# Designing a nanobody against ribosomal protein mL44

The target was isoform 2 of large ribosomal subunit protein mL44 from Amniota, possibly just one domain of it.

Target sequence: MASAVFRLLQQGPRRLLAPAVPTLAPPVRGVKKGFRAAFRFQKELERWRLLRCPPPPVRRSEKPNWDYHAEVQAFGSRLQETFSLDLLKTAFINSCYIKSEEAKRQSLGIEKEAALLNLKDNQELFEQGLSFSHRCLTQFLEDEFPDLPAEGTESLVSFLTGEAVVCHVARNLAVEQLTLSAEFPVPLPVLRQTFFAVIGALLQSSGPERAALFIRVGNG

Starting nanobody, numbered sequentially rather than by an antibody scheme: QVQLQESGGGLVQPGGSLRLSCAASGSFFLILLTGWYRQDPGKGRELVALITIDGSMKYAGSVKGRFTISRDNAKNTVYLEMSSLKPEDTAVYYCNALILNEGGRLSLFWGQGTQVTVSS

All structures and outcomes here were predicted rather than measured, and real binding may differ.

## The CDR3 and CDR1 leucines

Round 1 tried L106E in the binder's CDR3, where Leu106 lay against the target's Phe145. The mutation was predicted to be severely damaging, and the nanobody could no longer be placed reliably. A carboxylate is costly to strip of water, and an aromatic neighbor probably offered little in return.

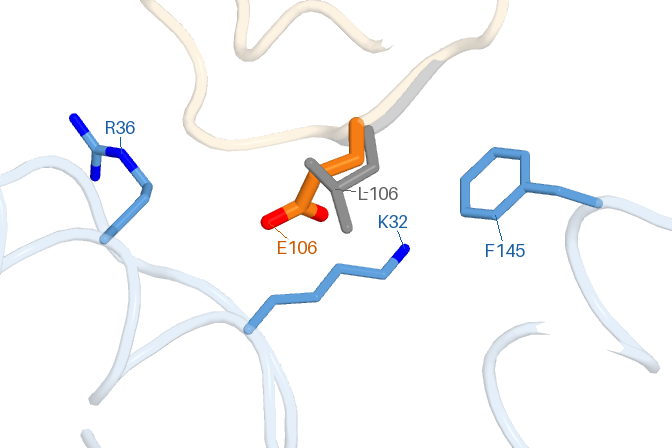
L106E overlaid on the earlier pose, with the old side chain gray, the new one orange, and target Lys32, Arg36 and Phe145 blue. Here and below, any dashes link polar atoms that lie close in one sampled model; the description keeps to bonds found in a majority of the models.

Round 2 tested F29E/G104L. Phe29 in CDR1 rested on target Arg40, while Gly104 in CDR3 had no consistent partner. The pair was computed to be unfavorable. In a shifted pose, Glu29 only grazed target Gly34 and Ala37, and Leu104 met target Leu8. That new contact may not have made up for the lost ring, though the two effects could not be separated.

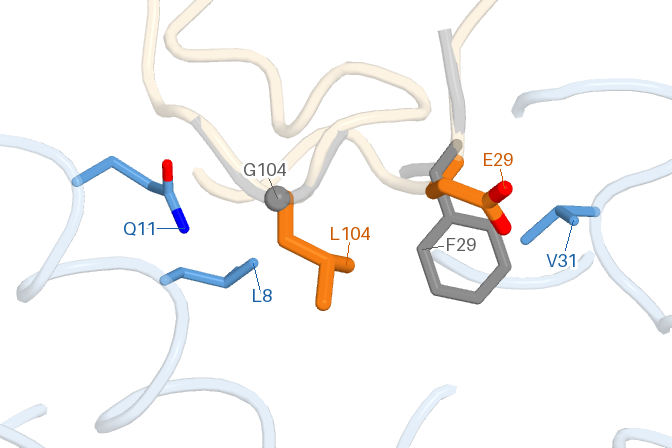
F29E/G104L with target Leu8, Gln11 and Val31, the old binder overlaid on the new pose.

Round 3 made L32R in CDR1, where Leu32 just brushed target Leu156. It was computed to be strongly unfavorable, leaving no credible binding pose. Even a lightly engaged position may have trouble housing a long, charged side chain beside a hydrophobic surface.

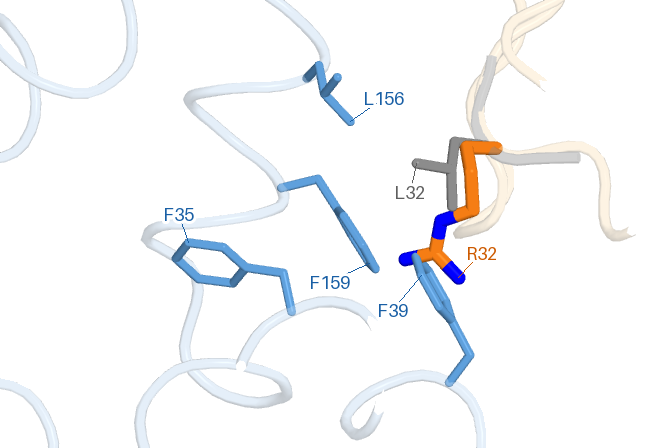
L32R overlaid on the earlier pose, with target Phe35, Phe39, Leu156 and Phe159.

In round 4, L106M replaced the leucine on target Phe145. The mutation was predicted to be tolerated, with no real gain, so the starting design remained the baseline. The pose moved, and Met106 touched target Ala2 as well as Phe145. Methionine presumably kept enough nonpolar contact in this setting.

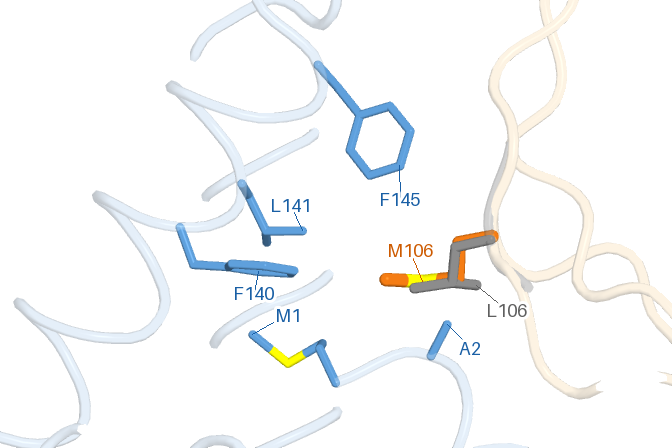
L106M with target Ala2, Leu141 and Phe145, the old binder overlaid on the new pose.

Round 5 changed two CDR3 leucines with L98D/L108Q. Both contacted target Phe145, and Leu108 also reached target Asp147 and Leu148. The combination was predicted to be highly damaging. No dependable pose emerged, plausibly because polar groups had replaced the cover over a hydrophobic patch, but neither mutation could be blamed alone.

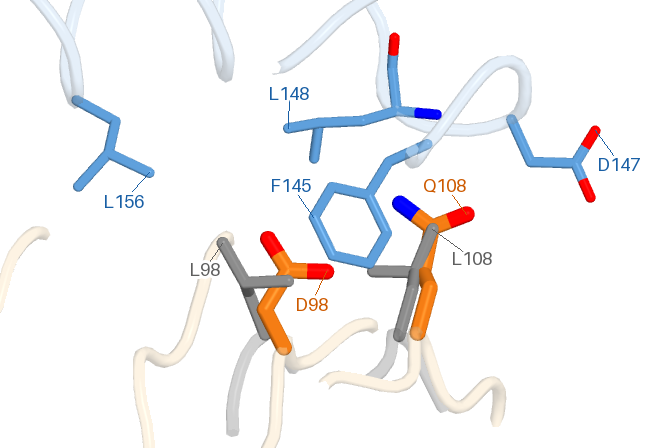
L98D/L108Q overlaid on the earlier pose, with target Phe145, Asp147, Leu148 and Leu156.

Round 6 introduced L33Q in CDR1, where Leu33 sat against target Leu148 and Gly152. This was computed to be favorable and became the baseline. Gln33 stayed against Gly152 and hydrogen-bonded to its backbone. As the pose adjusted, binder Leu98 gained contact with target Leu148, and binder Trp110 with target Pro149. Glycine leaves its backbone accessible even in a helix, which probably gave the glutamine amide a partner that leucine could not use.

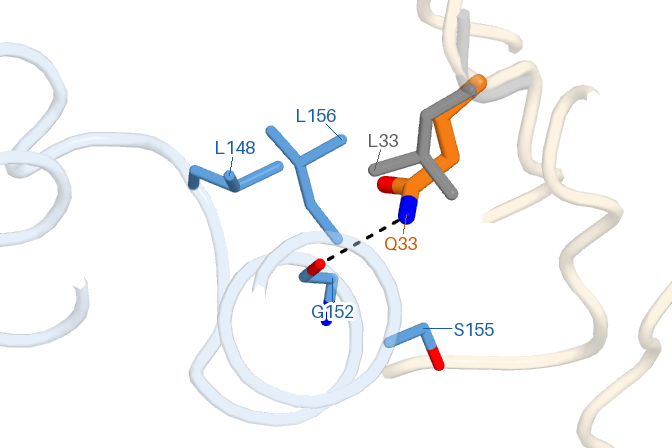
L33Q with target Leu148, Gly152, Ser155 and Leu156, the old binder overlaid on the new pose.

Round 7 repeated L106M on the Gln33 baseline, in which Leu106 touched both Phe6 and Phe145 of the target. Here it was computed to be unfavorable. Met106 kept both partners, but the binder shifted: its Thr52 gained a hydrogen bond to target Ser155, while its Leu98 left target Leu148. The local contacts did not explain the drop, and the contrast with round 4 suggested that methionine's fit depended on the surrounding pose.

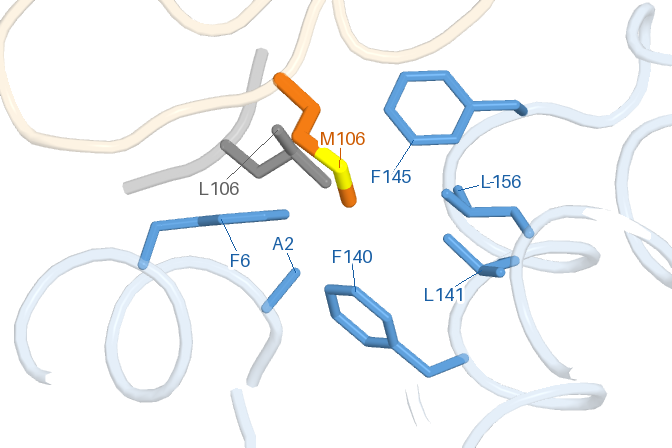
L106M among target Phe6, Phe140, Leu141 and Phe145.

Round 8 combined L30F/L106I. Leu30 in CDR1 had no stable contact, and Leu106 lay on target Phe6 and Phe145. The pair was predicted to be damaging. Phe30 found no partner, while Ile106 kept both rings and added target Gln10. However, the altered pose separated binder Phe29, Lys58 and Leu98 from their packing on target Gln10, Glu151 and Leu148, respectively. Those losses may have outweighed the gain.

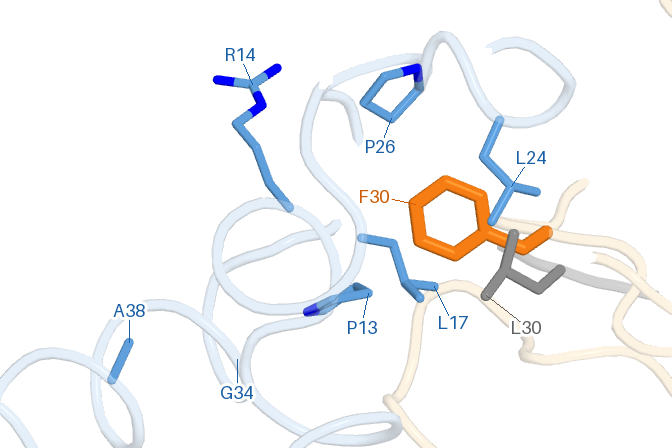
L30F with target Pro13, Arg14, Leu17 and Leu24.

## CDR2 and the neighboring loops

Round 9 applied L50R/G55K to CDR2. Leu50 leaned on target Glu151, and Gly55 made no lasting contact. The result was computed to be very unfavorable, with no trustworthy pose. A nearby glutamate was evidently not enough to reward added positive charge. Arginine may have been too bulky, or the loop may have needed glycine's flexibility.

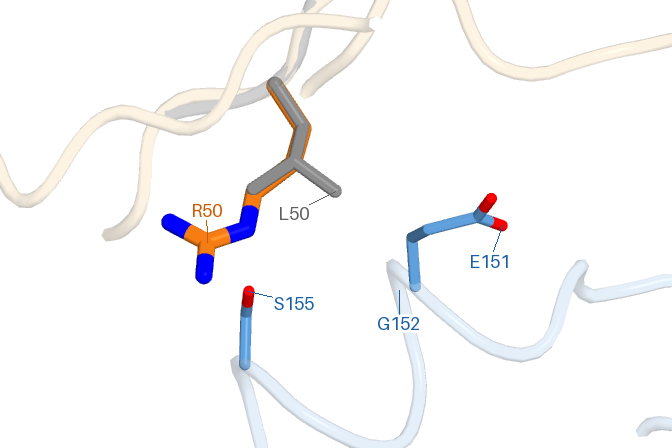
L50R overlaid on the earlier pose, with target Glu151, Gly152 and Ser155.

In round 10, K58N replaced a lysine that lay along target Glu151 and formed a salt bridge with target Glu154. It was predicted to be tolerated but was not carried forward. After a pose shift, Asn58 only skimmed target Glu151 and Ser155. The salt bridge apparently contributed little overall, as is common when water competes for surface charges.

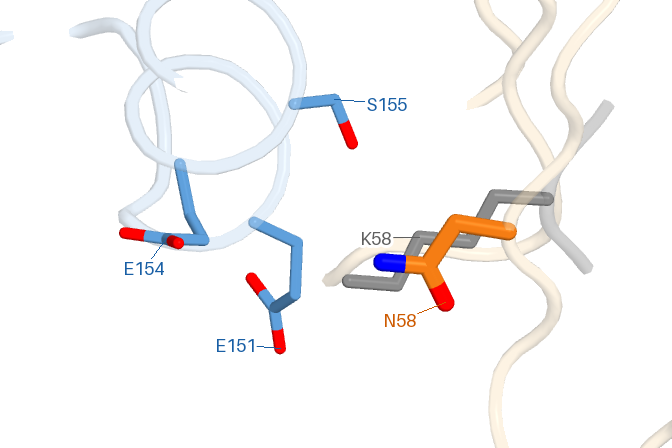
K58N beside target Glu151, Glu154 and Ser155.

Round 11 tested F28L/S107P. Phe28 in CDR1 had no regular target partner, and Ser107 in CDR3 scarcely reached target Phe145. Together they were predicted to be severely damaging, and no convincing complex formed. Direct contacts did not account for this. Proline might have distorted the backbone between binder Leu106 and Leu108, or Phe28 might have supported the shape of CDR1.

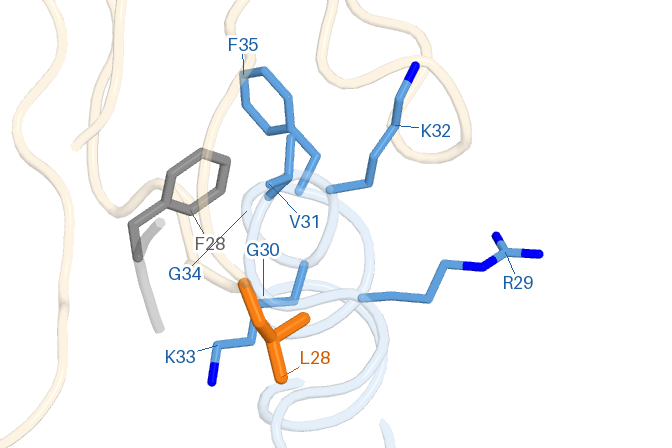
F28L overlaid on the earlier pose, with target Arg29 through Phe35.

Round 12 brought D54N/S107K, changing the CDR2 aspartate on target Phe159 and the serine at the edge of target Phe145. This was computed to be unfavorable. Both new residues kept the old contacts, but the pose changed. Binder Gln33 gained a hydrogen bond to target Ser155 and lost its packing against Gly152, while binder Leu50 and Thr52 came off target Glu151 and Phe159. The cost may have come from that rearrangement.

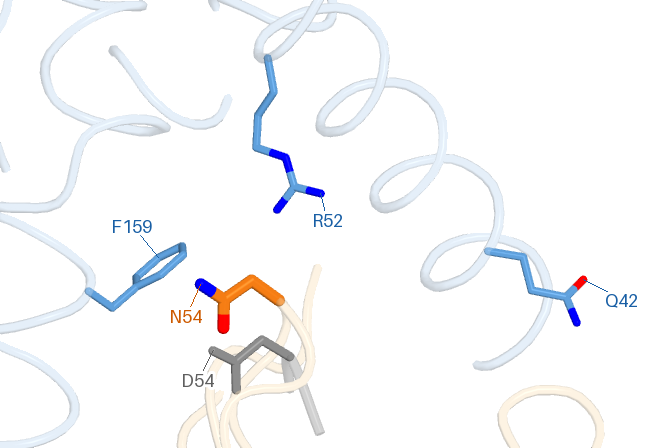
D54N with target Gln42, Arg52 and Phe159.

In round 13, L30F/L106N altered the unengaged Leu30 and the leucine spanning target Phe6 and Phe145. The pair was predicted to be damaging. Phe30 again had no steady partner, and Asn106 held only Phe145. Binder Gln33 gained target Leu156, but binder Phe29, Leu98 and Leu100 lost target Gln10, Leu148 and Phe6, respectively. A small amide probably covered the rings poorly, although L30F was never tested alone and could have contributed.

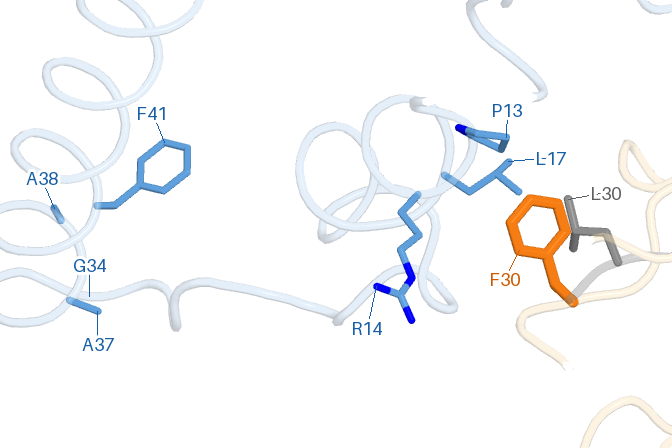
L30F with target Pro13, Leu17, Ala38 and Phe41.

Round 14 tried D54Y/E102Q. Asp54 touched target Phe159, and Glu102 in CDR3 made a backbone hydrogen bond to target Gln10. The combination was computed to be unfavorable. Tyr54 reached target Phe159 and Ala164, but Gln102 disengaged. The shifted binder gained contacts with target Asp147, Ser155 and Leu156 while losing packing on Gln10, Glu151 and Gly152. Letting go of Gln10 may have masked any benefit from tyrosine, or the ring itself may have been too large.

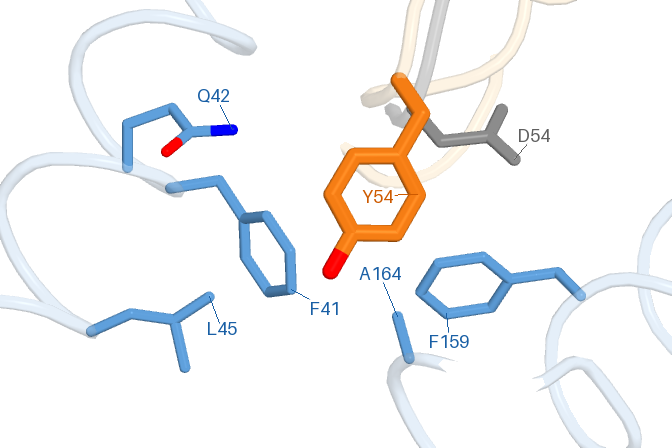
D54Y with target Phe41, Leu45, Phe159 and Ala164.

## CDR1 beside target Gln10

Round 15 made F29R, replacing a ring that rested on target Gln10 in this baseline. The effect was computed to be neutral, and the baseline stayed as it was. Arg29 made only glancing contact with Gln10, and binder Leu98 traded target Leu148 for Leu156. An aromatic residue therefore did not seem essential here.

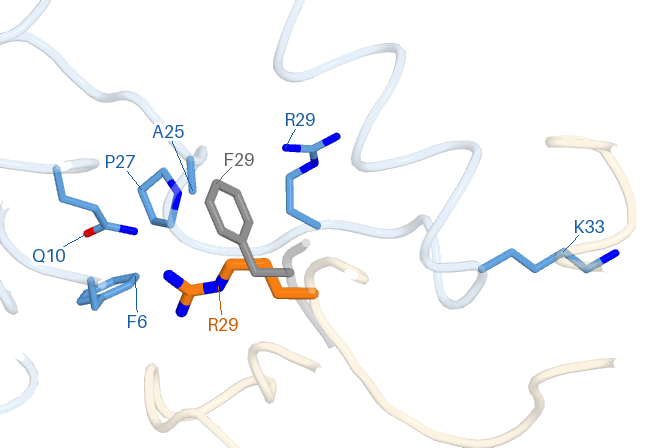
F29R with target Phe6, Gln10, Pro27 and Lys33.

Round 16 tested F29V at the same contact with target Gln10. This mutation was predicted to be damaging. Val29 had no consistent partner, and the pose moved. Binder Leu100 lost target Phe6, binder Leu98 again switched to Leu156, and binder Thr52 hydrogen-bonded to target Ser155. Since arginine was tolerated, reach may have mattered more than hydrophobicity at position 29.

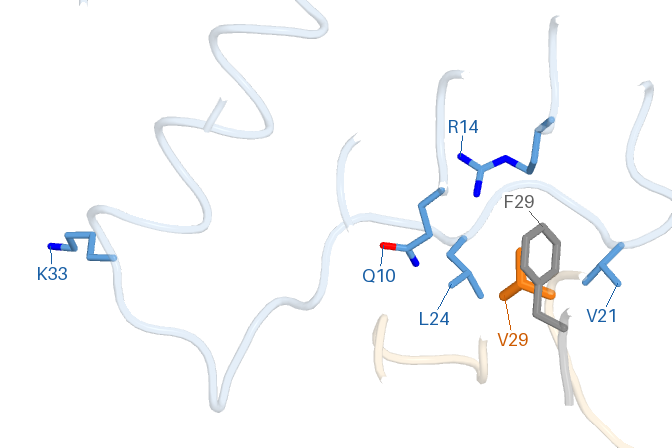
F29V with target Gln10, Arg14, Val21 and Leu24.

## Around target Phe159 and Leu156

Round 17 paired T52N/D54L in CDR2, where both original residues contacted target Phe159. It was predicted to be advantageous, and both mutations joined L33Q in the baseline. Leu54 covered target Phe159 and Ala164, while Asn52 only brushed Phe159. In the new pose, binder Leu32 also settled on Phe159, and Gln33 added hydrogen bonds to target Ser155 and the Leu156 backbone. Some packing on target Asp147, Glu151 and Gly152 was lost.

Replacing a charge with a medium-sized hydrophobe plausibly suited this nonpolar patch. Asparagine had not reached Ala164, and tyrosine had reached it without an overall gain. Every change at position 54 came with another mutation, though, so leucine could not take sole credit.

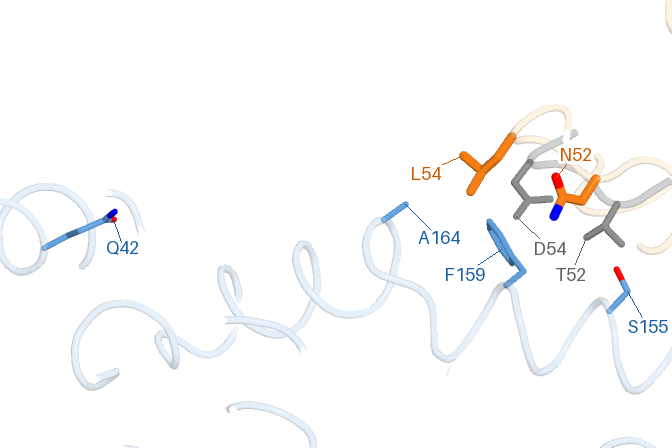
T52N/D54L with target Gln42, Ser155, Phe159 and Ala164.

Round 18 tested I53P/L98V. Ile53 lay on target Phe159, and Leu98 bridged target Phe145 and Leu156. The pair was predicted to be tolerated, without improvement, and was not kept. Pro53 retained Phe159, while the shorter Val98 held only Leu156. With the pose shift, binder Gln33 and Asn52 gained packing on target Leu156 and Phe159, and binder Leu50 left target Ser155. Gains and losses seemingly balanced.

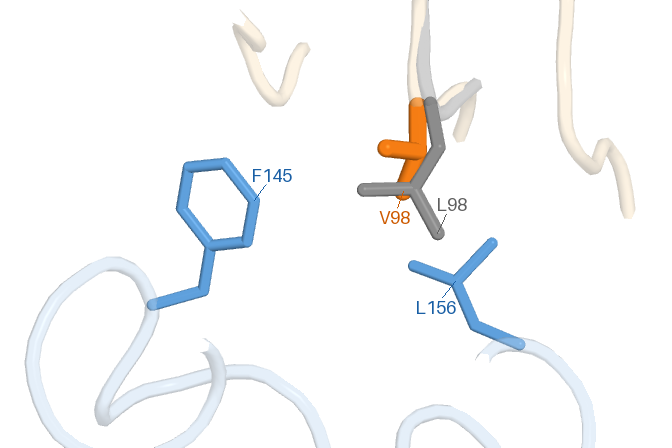
L98V with target Phe145 and Leu156, the old binder overlaid on the new pose.

## The whole interface

The best design carried L33Q/T52N/D54L. It was computed to be far more favorable than the start, with moderate confidence in its predicted interface.

Final sequence: QVQLQESGGGLVQPGGSLRLSCAASGSFFLILQTGWYRQDPGKGRELVALINILGSMKYAGSVKGRFTISRDNAKNTVYLEMSSLKPEDTAVYYCNALILNEGGRLSLFWGQGTQVTVSS

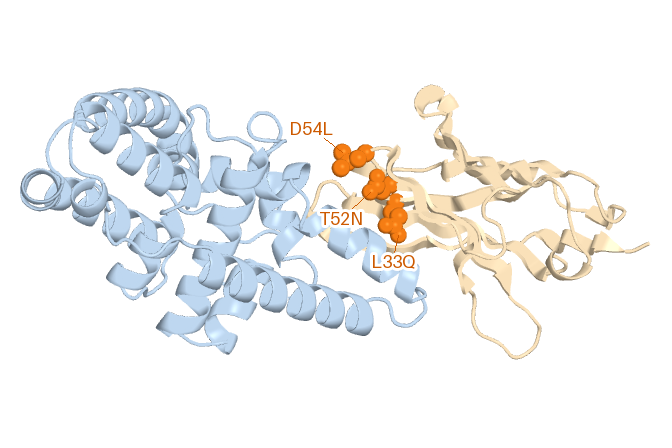
The final complex, with the target pale blue, the binder pale orange and the side chains of L33Q/T52N/D54L as orange spheres.

The predictions favored nonpolar cover over two target patches. Binder Leu98, Leu100, Leu106 and Leu108 covered the one formed by Phe6, Phe145, Leu148 and Leu156, and nothing tried at position 106 beat leucine. Binder Leu32, Ile53 and Leu54 gathered around target Phe159, with Leu54 extending to Ala164. Position 33 did better with glutamine, whose amide could hydrogen-bond to the target helix at Gly152, Ser155 and Leu156. This was the only gain traced to a single mutation.

Around these sites, framework Tyr37, Leu47 and Trp110 met the target between Asp147 and Glu151, and binder Glu102 bonded to target Gln10, though none was tested alone. There was some freedom for asparagine at 58, arginine at 29, and proline at 53 together with valine at 98.

The predictions argued most clearly against charge next to the hydrophobic patches, as in L32R and L106E, and also against a short side chain at 29. Paired mutations further cautioned against polar residues at 98 and 108, added positive charge at 50 and 55, and assuming that positions with little target contact, such as 28 and 107, are free to change.